Biochemist: The target is a LuxR-family two-component transcriptional regulator from Thalassospira, with this sequence: MTNHIIVADDHPLFREGLRRLVENAIVGSLVHESETYAEVCETAERFGPPSLFVLDLLFPGFDGAHSVQELRNRFPISPILIVSMMADDTVINTLLEAGANGFTSKAAPPAILENSLTKVMDGEIVICRESDIPAWEVKTSPTPVEALSPRQKEVLLYLRQGLSNKEIARALDISPFTVRIHVSALLKTLGVTTRAAAAAIAARERI

The starting design, our first template, is a 67-residue minibinder: SMSDEEIRREAEKLLPELEEIAREKGLENHPEARERIRAFREDLDRGDYDVIEFIFAYYYVRRLANR

The two are predicted to dock like this:
């Protein structure tokens, strides 16, 4: 059975990001986008119980815990993940009591939200409050080379070859200053402090 | 579902809002907020960004503003 997933948010840009994140995390899923609670209900009636509801807390027609309770009554099995900018513990607890299976802050890094999606699909209860999100800091997990932009990947390939910033600038027909910015940014993304360390990562990742 | 052009137009609307919020909340001296707003602007100008990371960086700055 195809995993059909309903994503609801009335902010077009965030809804697009959520859709892409769900498609990445749950391969082969059919994602239905909704802007209103009425659309969520209509979609679930038309296509049957979804494998997951991913709902903003603040969108037209959605009445928080009351709406969660209504969905739970109608769809006893479908997991419900709430994704919102902010909620205190009282609000989160009320949502869980109404039948939600999780809460994740919109401010969470995308990897945390992906993990929440997967865990809730597996039947786990997931809570990632704003206070659970680390302050801005360097990631402790290796950042894969695939996280680099196409231009950063080009620069990394030349770094592996031992080219200087001036030589890279000629190869790409850009200024050495621009190359320095790209080098600085890719070092930060890879979690290393030197060009040699970045080149070593590129060699191990078979670039 | 949005095209790359539609995403860019929506992001262009958010940048001045984000900059105004940062100024009003005194975040121009906050190193992380300053860096993320600069990166947001640069990514928008170049069109060379990961859409998911771009969108979530916006919400990170808004979170700081709510403190």
């Amino acid at each position: 059975m195809t995993n059909h997933i309903i994503v609801a948010d009335d902010h077009p840009l965030f809804r697009e990001g959520l859709r892409r994140l769900v498609e990445n995390a749950i391969v082969g899923s059919l994602v239905h986008e909704s802007e209103t609670y009425a659309e969520v209900c209509e979609t679930a009636e038309r296509f049957g119980p979804p494998s997951l509801f991913v709902l903003d807390l603040l969108f037209p027609g959605f009445d928080g815990a009351h709406s969660v309770q209504e969905l739970r009554n109608r769809f006893p099995i479908s997991p419900i993940l709430i994704v919102s900018m902010m909620a205190d513990d009282t609000v989160i607890n009320t949502l869980l009591e109404a039948g939600a299976n999780g809460f994740t802050s919109k401010a969470a890094p995308p990897a945390i939200l992906e993990n929440s999606l997967t865990k809730v699909m597996d039947g786990e209860i997931v809570i990632c409050r704003e206070s659970d999100i680390p302050a801005w800091e360097v990631k402790t997990s290796p950042t894969p080379v695939e996280a680099l932009s196409p231009r950063q990947k080009e620069v990394l390939l030349y770094l592996r070859q031992g080219l200087s910033n001036k030589e890279i600038a000629r190869a790409l027909d850009i200024s050495p200053f621009t190359v320095r910015i790209h080098v600085s940014a890719l070092l930060k993304t890879l979690g290393v402090t030197t060009r040699a360390a970045a080149a070593a990562i590129a060699a191990r990742e078979r670039i | 579902s949005m095209s790359d052009e539609e995403i860019r137009r929506e992001a262009e609307k958010l940048l001045p809002e984000l900059e105004e919020i940062a100024r009003e909340k005194g975040l121009e001296n906050h190193p992380e907020a300053r860096e993320r707003i600069r990166a947001f602007r640069e990514d928008l100008d170049r069109g060379d960004y990961d859409v998911i990371e771009f969108i979530f960086a916006y919400y990170y700055v808004r979170r700081l503003a709510n403190r």

Where does it sit?

Structural biologist: Mainly its third helix lies against a hydrophobic patch formed by target Leu13, Phe14, Leu21, Pro110 and Leu113, while its N-terminus rests near target Pro12 and Glu16. All structures and shifts in binding here are computed, not measured.

Biochemist: Step one pairs Met2Thr with Asp48Glu. Binder Met2 touches target Pro12, Leu13 and Glu16, with a backbone hydrogen bond to Glu16; binder Asp48 has no regular partner. Does the variant hold on any differently?

Structural biologist: Yes, it is predicted to lose hold, and it has no reliable placement. Threonine may be too short to replace methionine, though the two changes aren't separated.

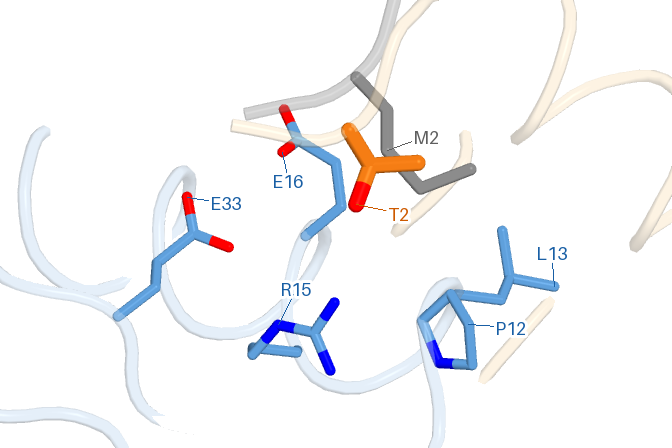
Met2Thr near target Pro12, Leu13 and Glu16, with the old side chain gray, the new one orange and target residues blue. Here and below, any dashes link polar atoms that lie close in one sampled model; the description keeps to bonds found in a majority of the models.

Biochemist: Binder Phe56 nestles among target Phe14, Leu21, Lys106, Pro110 and Leu113, and binder Arg63 meets target Ala107 and Glu130. Is binding better with Phe56Leu and Arg63Asp?

Structural biologist: No, it is predicted to be worse, with the binding geometry uncertain. Leucine probably underfills the patch, and aspartate could repel target Glu130.

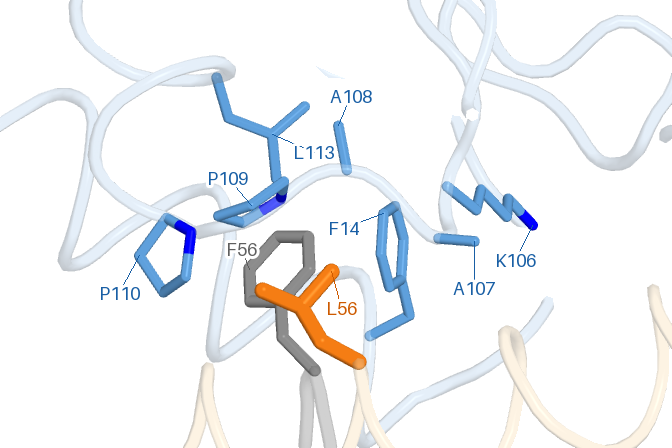
Phe56Leu beside target Phe14, Lys106, Pro110 and Leu113.

Biochemist: Next come Leu14Phe, Glu35Lys and Phe56His. Binder Leu14 grazes target Leu13, binder Glu35 touches target Trp136, and binder Phe56 fills the patch. I need something at least as good as the template. Does this clear the bar?

Structural biologist: No, it is expected to fall short. Its contacts can't be trusted, but a smaller, more polar ring at position 56 is a plausible cause.

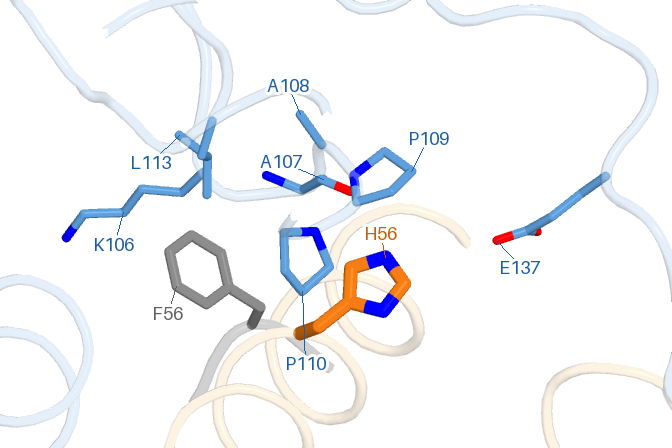
Phe56His beside target Lys106, Pro110 and Leu113.

Biochemist: Take Phe56Leu alone, replacing that same ring in the patch. Tighter or looser than the template?

Structural biologist: Looser, by prediction, again without a dependable pose. This isolates the change and suggests that hydrophobicity isn't enough: the site seems to need the ring's size and flat shape.

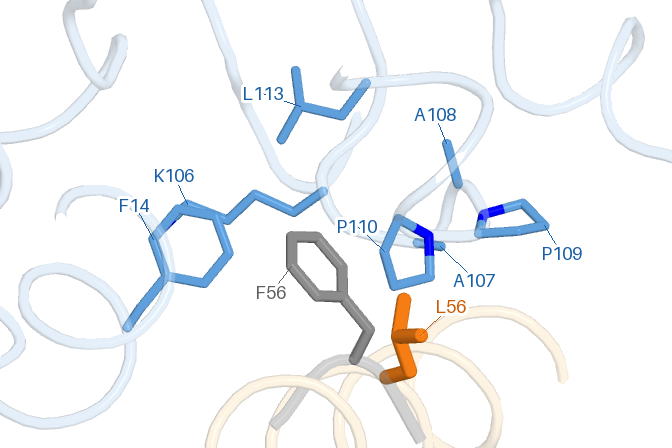
Phe56Leu, laid onto the template's pose, near target Phe14, Pro110 and Leu113.

Biochemist: Now Asp4Glu, Glu10Met and Phe56Met. Besides the patch residue, these replace binder Asp4, which brushes target Arg20, and binder Glu10, which leans on target Leu13. Does the hold change?

Structural biologist: Yes, the predicted hold is far weaker, and no clear arrangement emerges. Flexible methionine may be a poor substitute for a rigid ring, although the other changes could contribute.

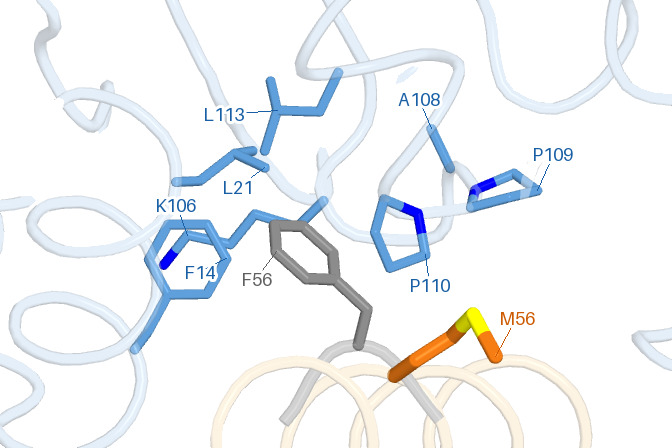
Phe56Met among target Phe14, Leu21, Pro110 and Leu113.

Biochemist: Binder Arg62 only just reaches target Met85. Is binding better with Arg62Met?

Structural biologist: No, it is computed to be about the same, so the template stays. The methionine does settle against target Met85, but this contact is perhaps too peripheral to matter.

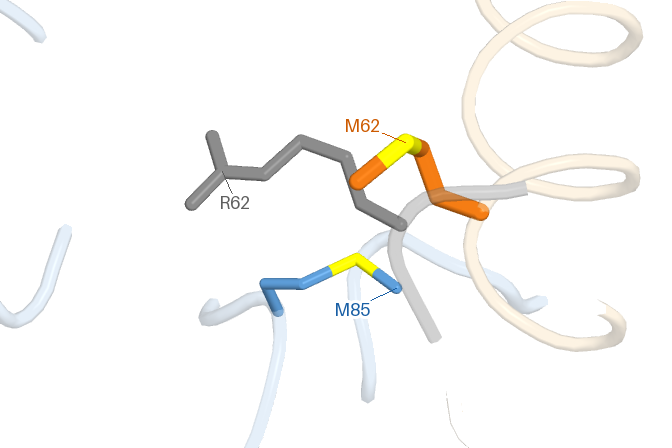
Arg62Met beside target Met85.

Biochemist: Binder Ala11 skims target Leu13, and binder Arg46, in the second helix, has no lasting contact. Does Ala11Gly with Arg46Leu meet the template's standard?

Structural biologist: Yes, it is predicted to match it, though it isn't adopted. The pose shifts: binder Leu46 reaches target Lys166 and binder Phe54 meets target Leu13, while binder Phe56 loses target Leu113. Gains and losses may cancel.

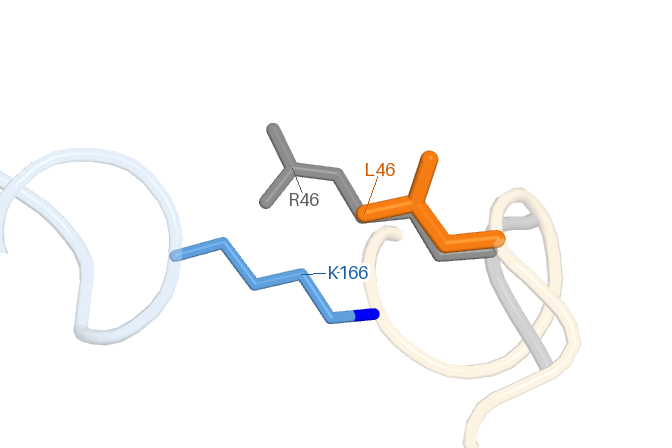
Arg46Leu near target Lys166, with the old binder laid onto the new pose.

Biochemist: What about Glu10Met, Ile52Phe and Ile55Leu? Binder Glu10 contacts target Leu13; binder Ile52 contacts target Arg20, Leu21 and Pro110; binder Ile55 contacts target Leu13 and Phe14. Tighter or looser?

Structural biologist: Much looser in the prediction, with no settled pose. Phenylalanine may crowd a space that suits isoleucine, but no single change can be blamed.

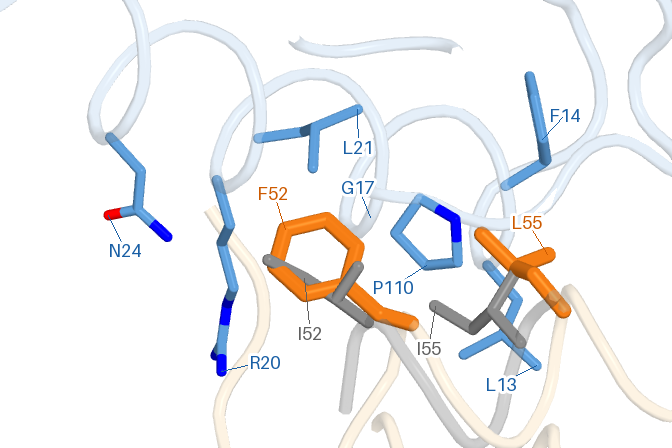
Ile52Phe and Ile55Leu, laid onto the template's pose, near target Leu13, Phe14, Arg20 and Leu21.

Biochemist: Suppose we swap in Ala11Phe and Glu35Asp. Binder Ala11 hardly reaches target Leu13, and binder Glu35 rests on target Trp136. Any difference in hold?

Structural biologist: Yes, it is predicted to hold on better, and it becomes the template. Binder Phe11 presses against target Leu13, while binder Asp35 lets go of target Trp136. The pose shifts, giving binder Met2 a backbone hydrogen bond to target Arg20. Covering the leucine with a ring is a likely benefit, though neither change is tested alone.

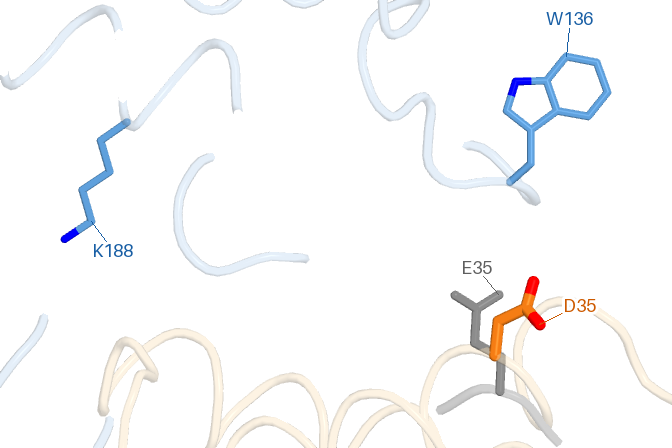
Glu35Asp with target Trp136 and Lys188.

Biochemist: The next step combines Asp43Ala, Glu53Phe and Ile55Ala. Binder Asp43 has no stable partner, binder Glu53 touches target Pro110, and binder Ile55 now touches target Leu13 and Gly17. Is binding better?

Structural biologist: Yes, modelled binding improves, and all three enter the template. The pose moves again. Binder Phe53 lies against target Trp136 and Val138, binder Ala55 fits against target Leu13 and Phe14, and binder Ala43 stays unengaged. The ring plausibly buries more nonpolar surface, and the small Ala55 may let the helix settle closer, but their shares are unknown.

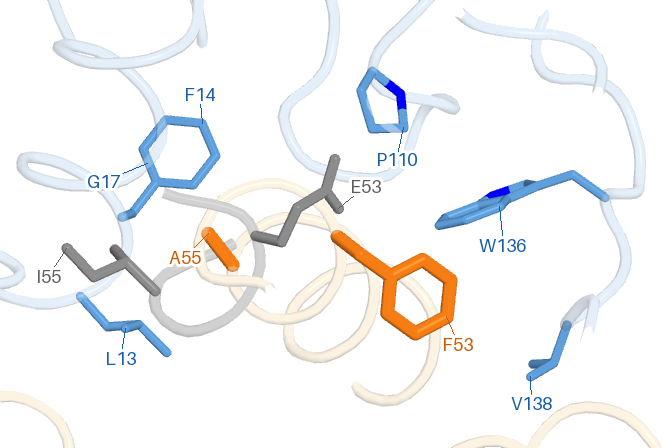
Ile55Ala and Glu53Phe with target Leu13, Phe14, Trp136 and Val138.

Biochemist: Binder Met2 sits on target Pro12 and Glu16, keeping its backbone bond to the latter, and binder Asp50 has no consistent contact. Does Met2Lys with Asp50Tyr at least equal the template?

Structural biologist: No, it is predicted to fall far short, and its placement is unclear. Both replacements of Met2 accompany losses, so its nonpolar reach may matter, although each comes with another change.

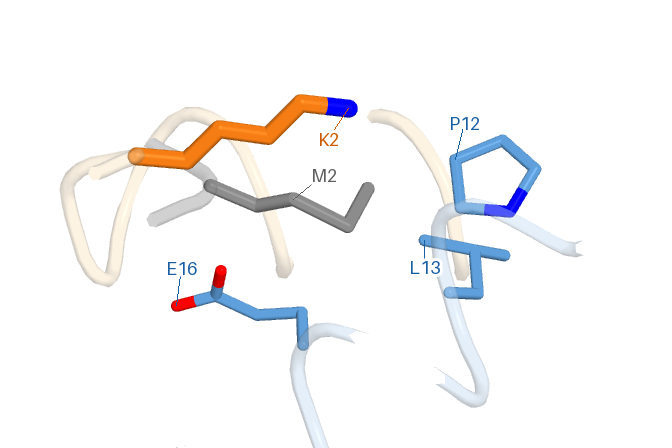
Met2Lys near target Pro12, Leu13 and Glu16.

Biochemist: Binder Asp4 now makes no persistent contact. Is Asp4Glu alone tighter or looser?

Structural biologist: Neither; predicted affinity matches the template, which stays. Glutamate keeps the charge and also finds no partner. Binder Arg36 loses touch with target Trp136, apparently at little cost.

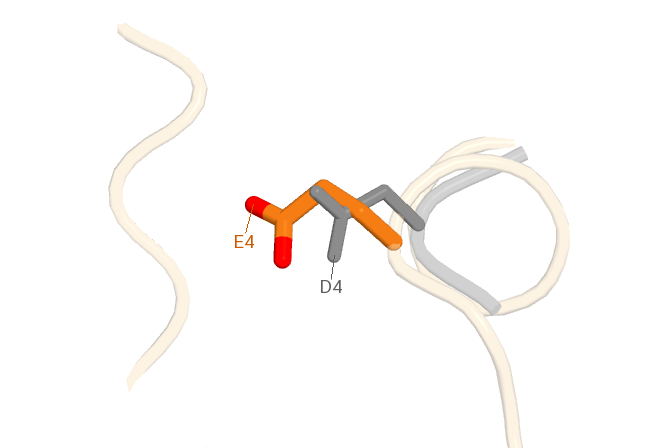
Asp4Glu, with no target residue close enough to draw.

Biochemist: Binder Tyr58 makes only glancing contact with target His11. Does Tyr58Met alter the hold?

Structural biologist: Yes, the computed hold drops sharply. Binder Met58 has no steady partner, and binder Leu14 loses target His11, while binder Ala39 and Phe53 gain target Thr140 and Lys139, respectively. These contacts don't explain so large a loss.

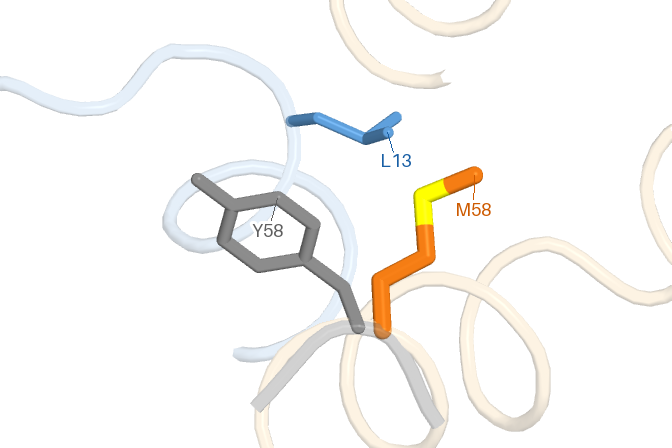
Tyr58Met near target Leu13, with the old binder laid onto the new pose.

Biochemist: Consider Ile52Val, Ala55Lys and Tyr59Ile. Binder Ile52 meets target Gly17, Arg20, Leu21 and Pro110; binder Ala55 faces target Leu13 and Phe14; binder Tyr59 spans target His11, Phe14, Met85 and Lys106. Is binding better?

Structural biologist: No, it is predicted to be far worse, with no trustworthy pose. Lysine may force a long, charged chain into a snug nonpolar spot, while the other changes probably remove packing.

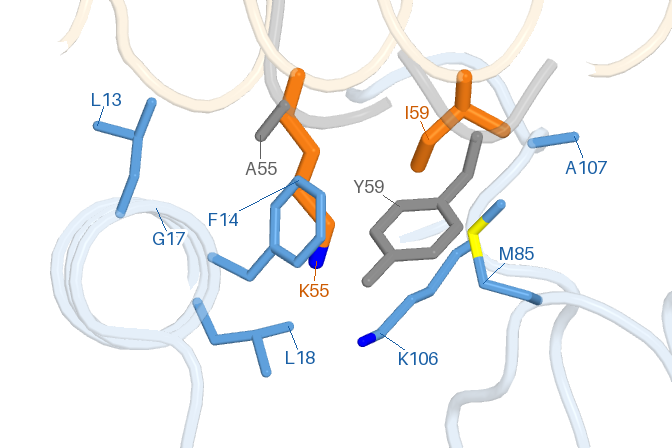
Tyr59Ile and Ala55Lys near target Leu13, Phe14, Met85 and Lys106.

Biochemist: Binder Leu14 lies against target His11 and Leu13. Does Leu14Asp clear the bar set by the template?

Structural biologist: Yes, it is predicted to surpass it, and becomes the new template. Binder Asp14 touches target His11 and hydrogen-bonds to it. Binder Tyr59 also gains a hydrogen bond to that histidine, and binder Phe56 gains contact with target Lys106. Polar partners for the histidine seem worth more than the leucine's packing.

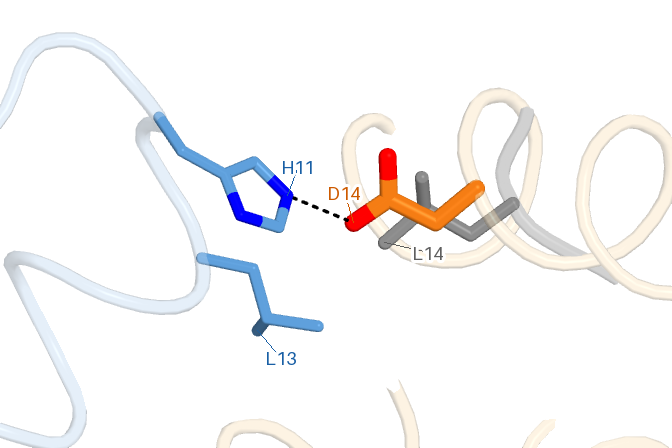
Leu14Asp beside target His11 and Leu13.

Biochemist: Now Ile7Tyr, Ile52Trp and Phe56His. Binder Ile7 brushes target Arg20, binder Ile52 sits by target Gly17, Arg20, Leu21 and Pro110, and binder Phe56 fills the patch and reaches target Trp136. Tighter or looser?

Structural biologist: Far looser, by prediction, and too uncertain in pose to assign contacts. Tryptophan may be too bulky and histidine too polar, consistent with earlier losses involving those positions.

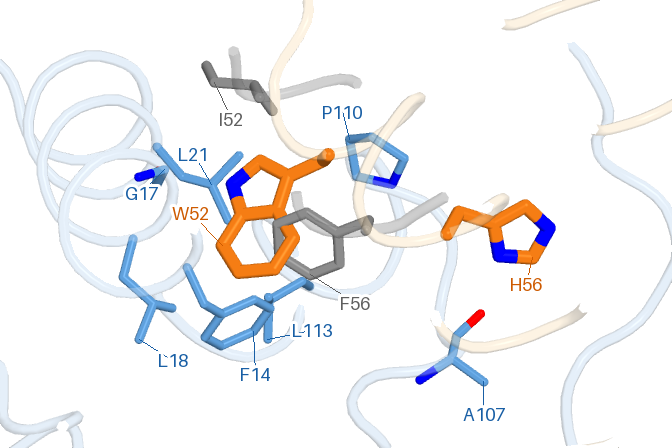
Ile52Trp and Phe56His among target Phe14, Gly17, Leu21 and Pro110.

Biochemist: Which design comes out best overall?

Structural biologist: The template carrying Ala11Phe, Leu14Asp, Glu35Asp, Asp43Ala, Glu53Phe and Ile55Ala. It is predicted to bind far better than the start, with a confidently modelled interface. Its sequence is: SMSDEEIRREFEKDLPELEEIAREKGLENHPEARDRIRAFREALDRGDYDVIFFAFAYYYVRRLANR

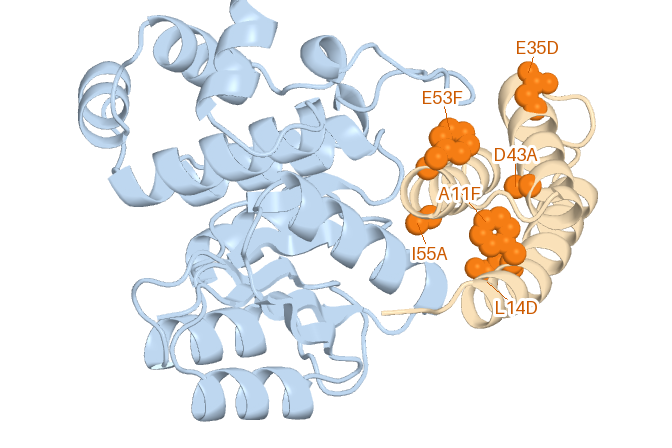
The whole final complex, with the target pale blue, the binder pale orange and side chains that differ from the start as orange spheres.

Biochemist: So what does this target want from a binder?

Structural biologist: The predictions favor a closely fitted nonpolar face on the binder's third helix: Ile52 against target Leu21, Phe56 in the hydrophobic patch, and a small Ala55 and aromatic Tyr59 against target Phe14. Phe56 has the clearest support, since every variant replacing it fares worse, including leucine alone. Binder Tyr58 is also worth keeping, despite its modest contact.

Around that core, they favor aromatic rings at binder positions 11 and 53, facing target Leu13 and Trp136 respectively, though both arrive alongside other changes. Target His11 appears to want hydrogen-bonding partners, supplied by binder Asp14 and Tyr59. At the edges, binder Met2 covers target Pro12 and Glu16, and binder Asp50 and Arg63 form modelled salt bridges with target Lys139 and Glu130.

They argue against giving up the ring at binder position 56 or 58. More tentatively, because the evidence comes from combined changes, they disfavor histidine at 56, bulky aromatics at 52, lysine at 55, and replacing Met2 or Tyr59.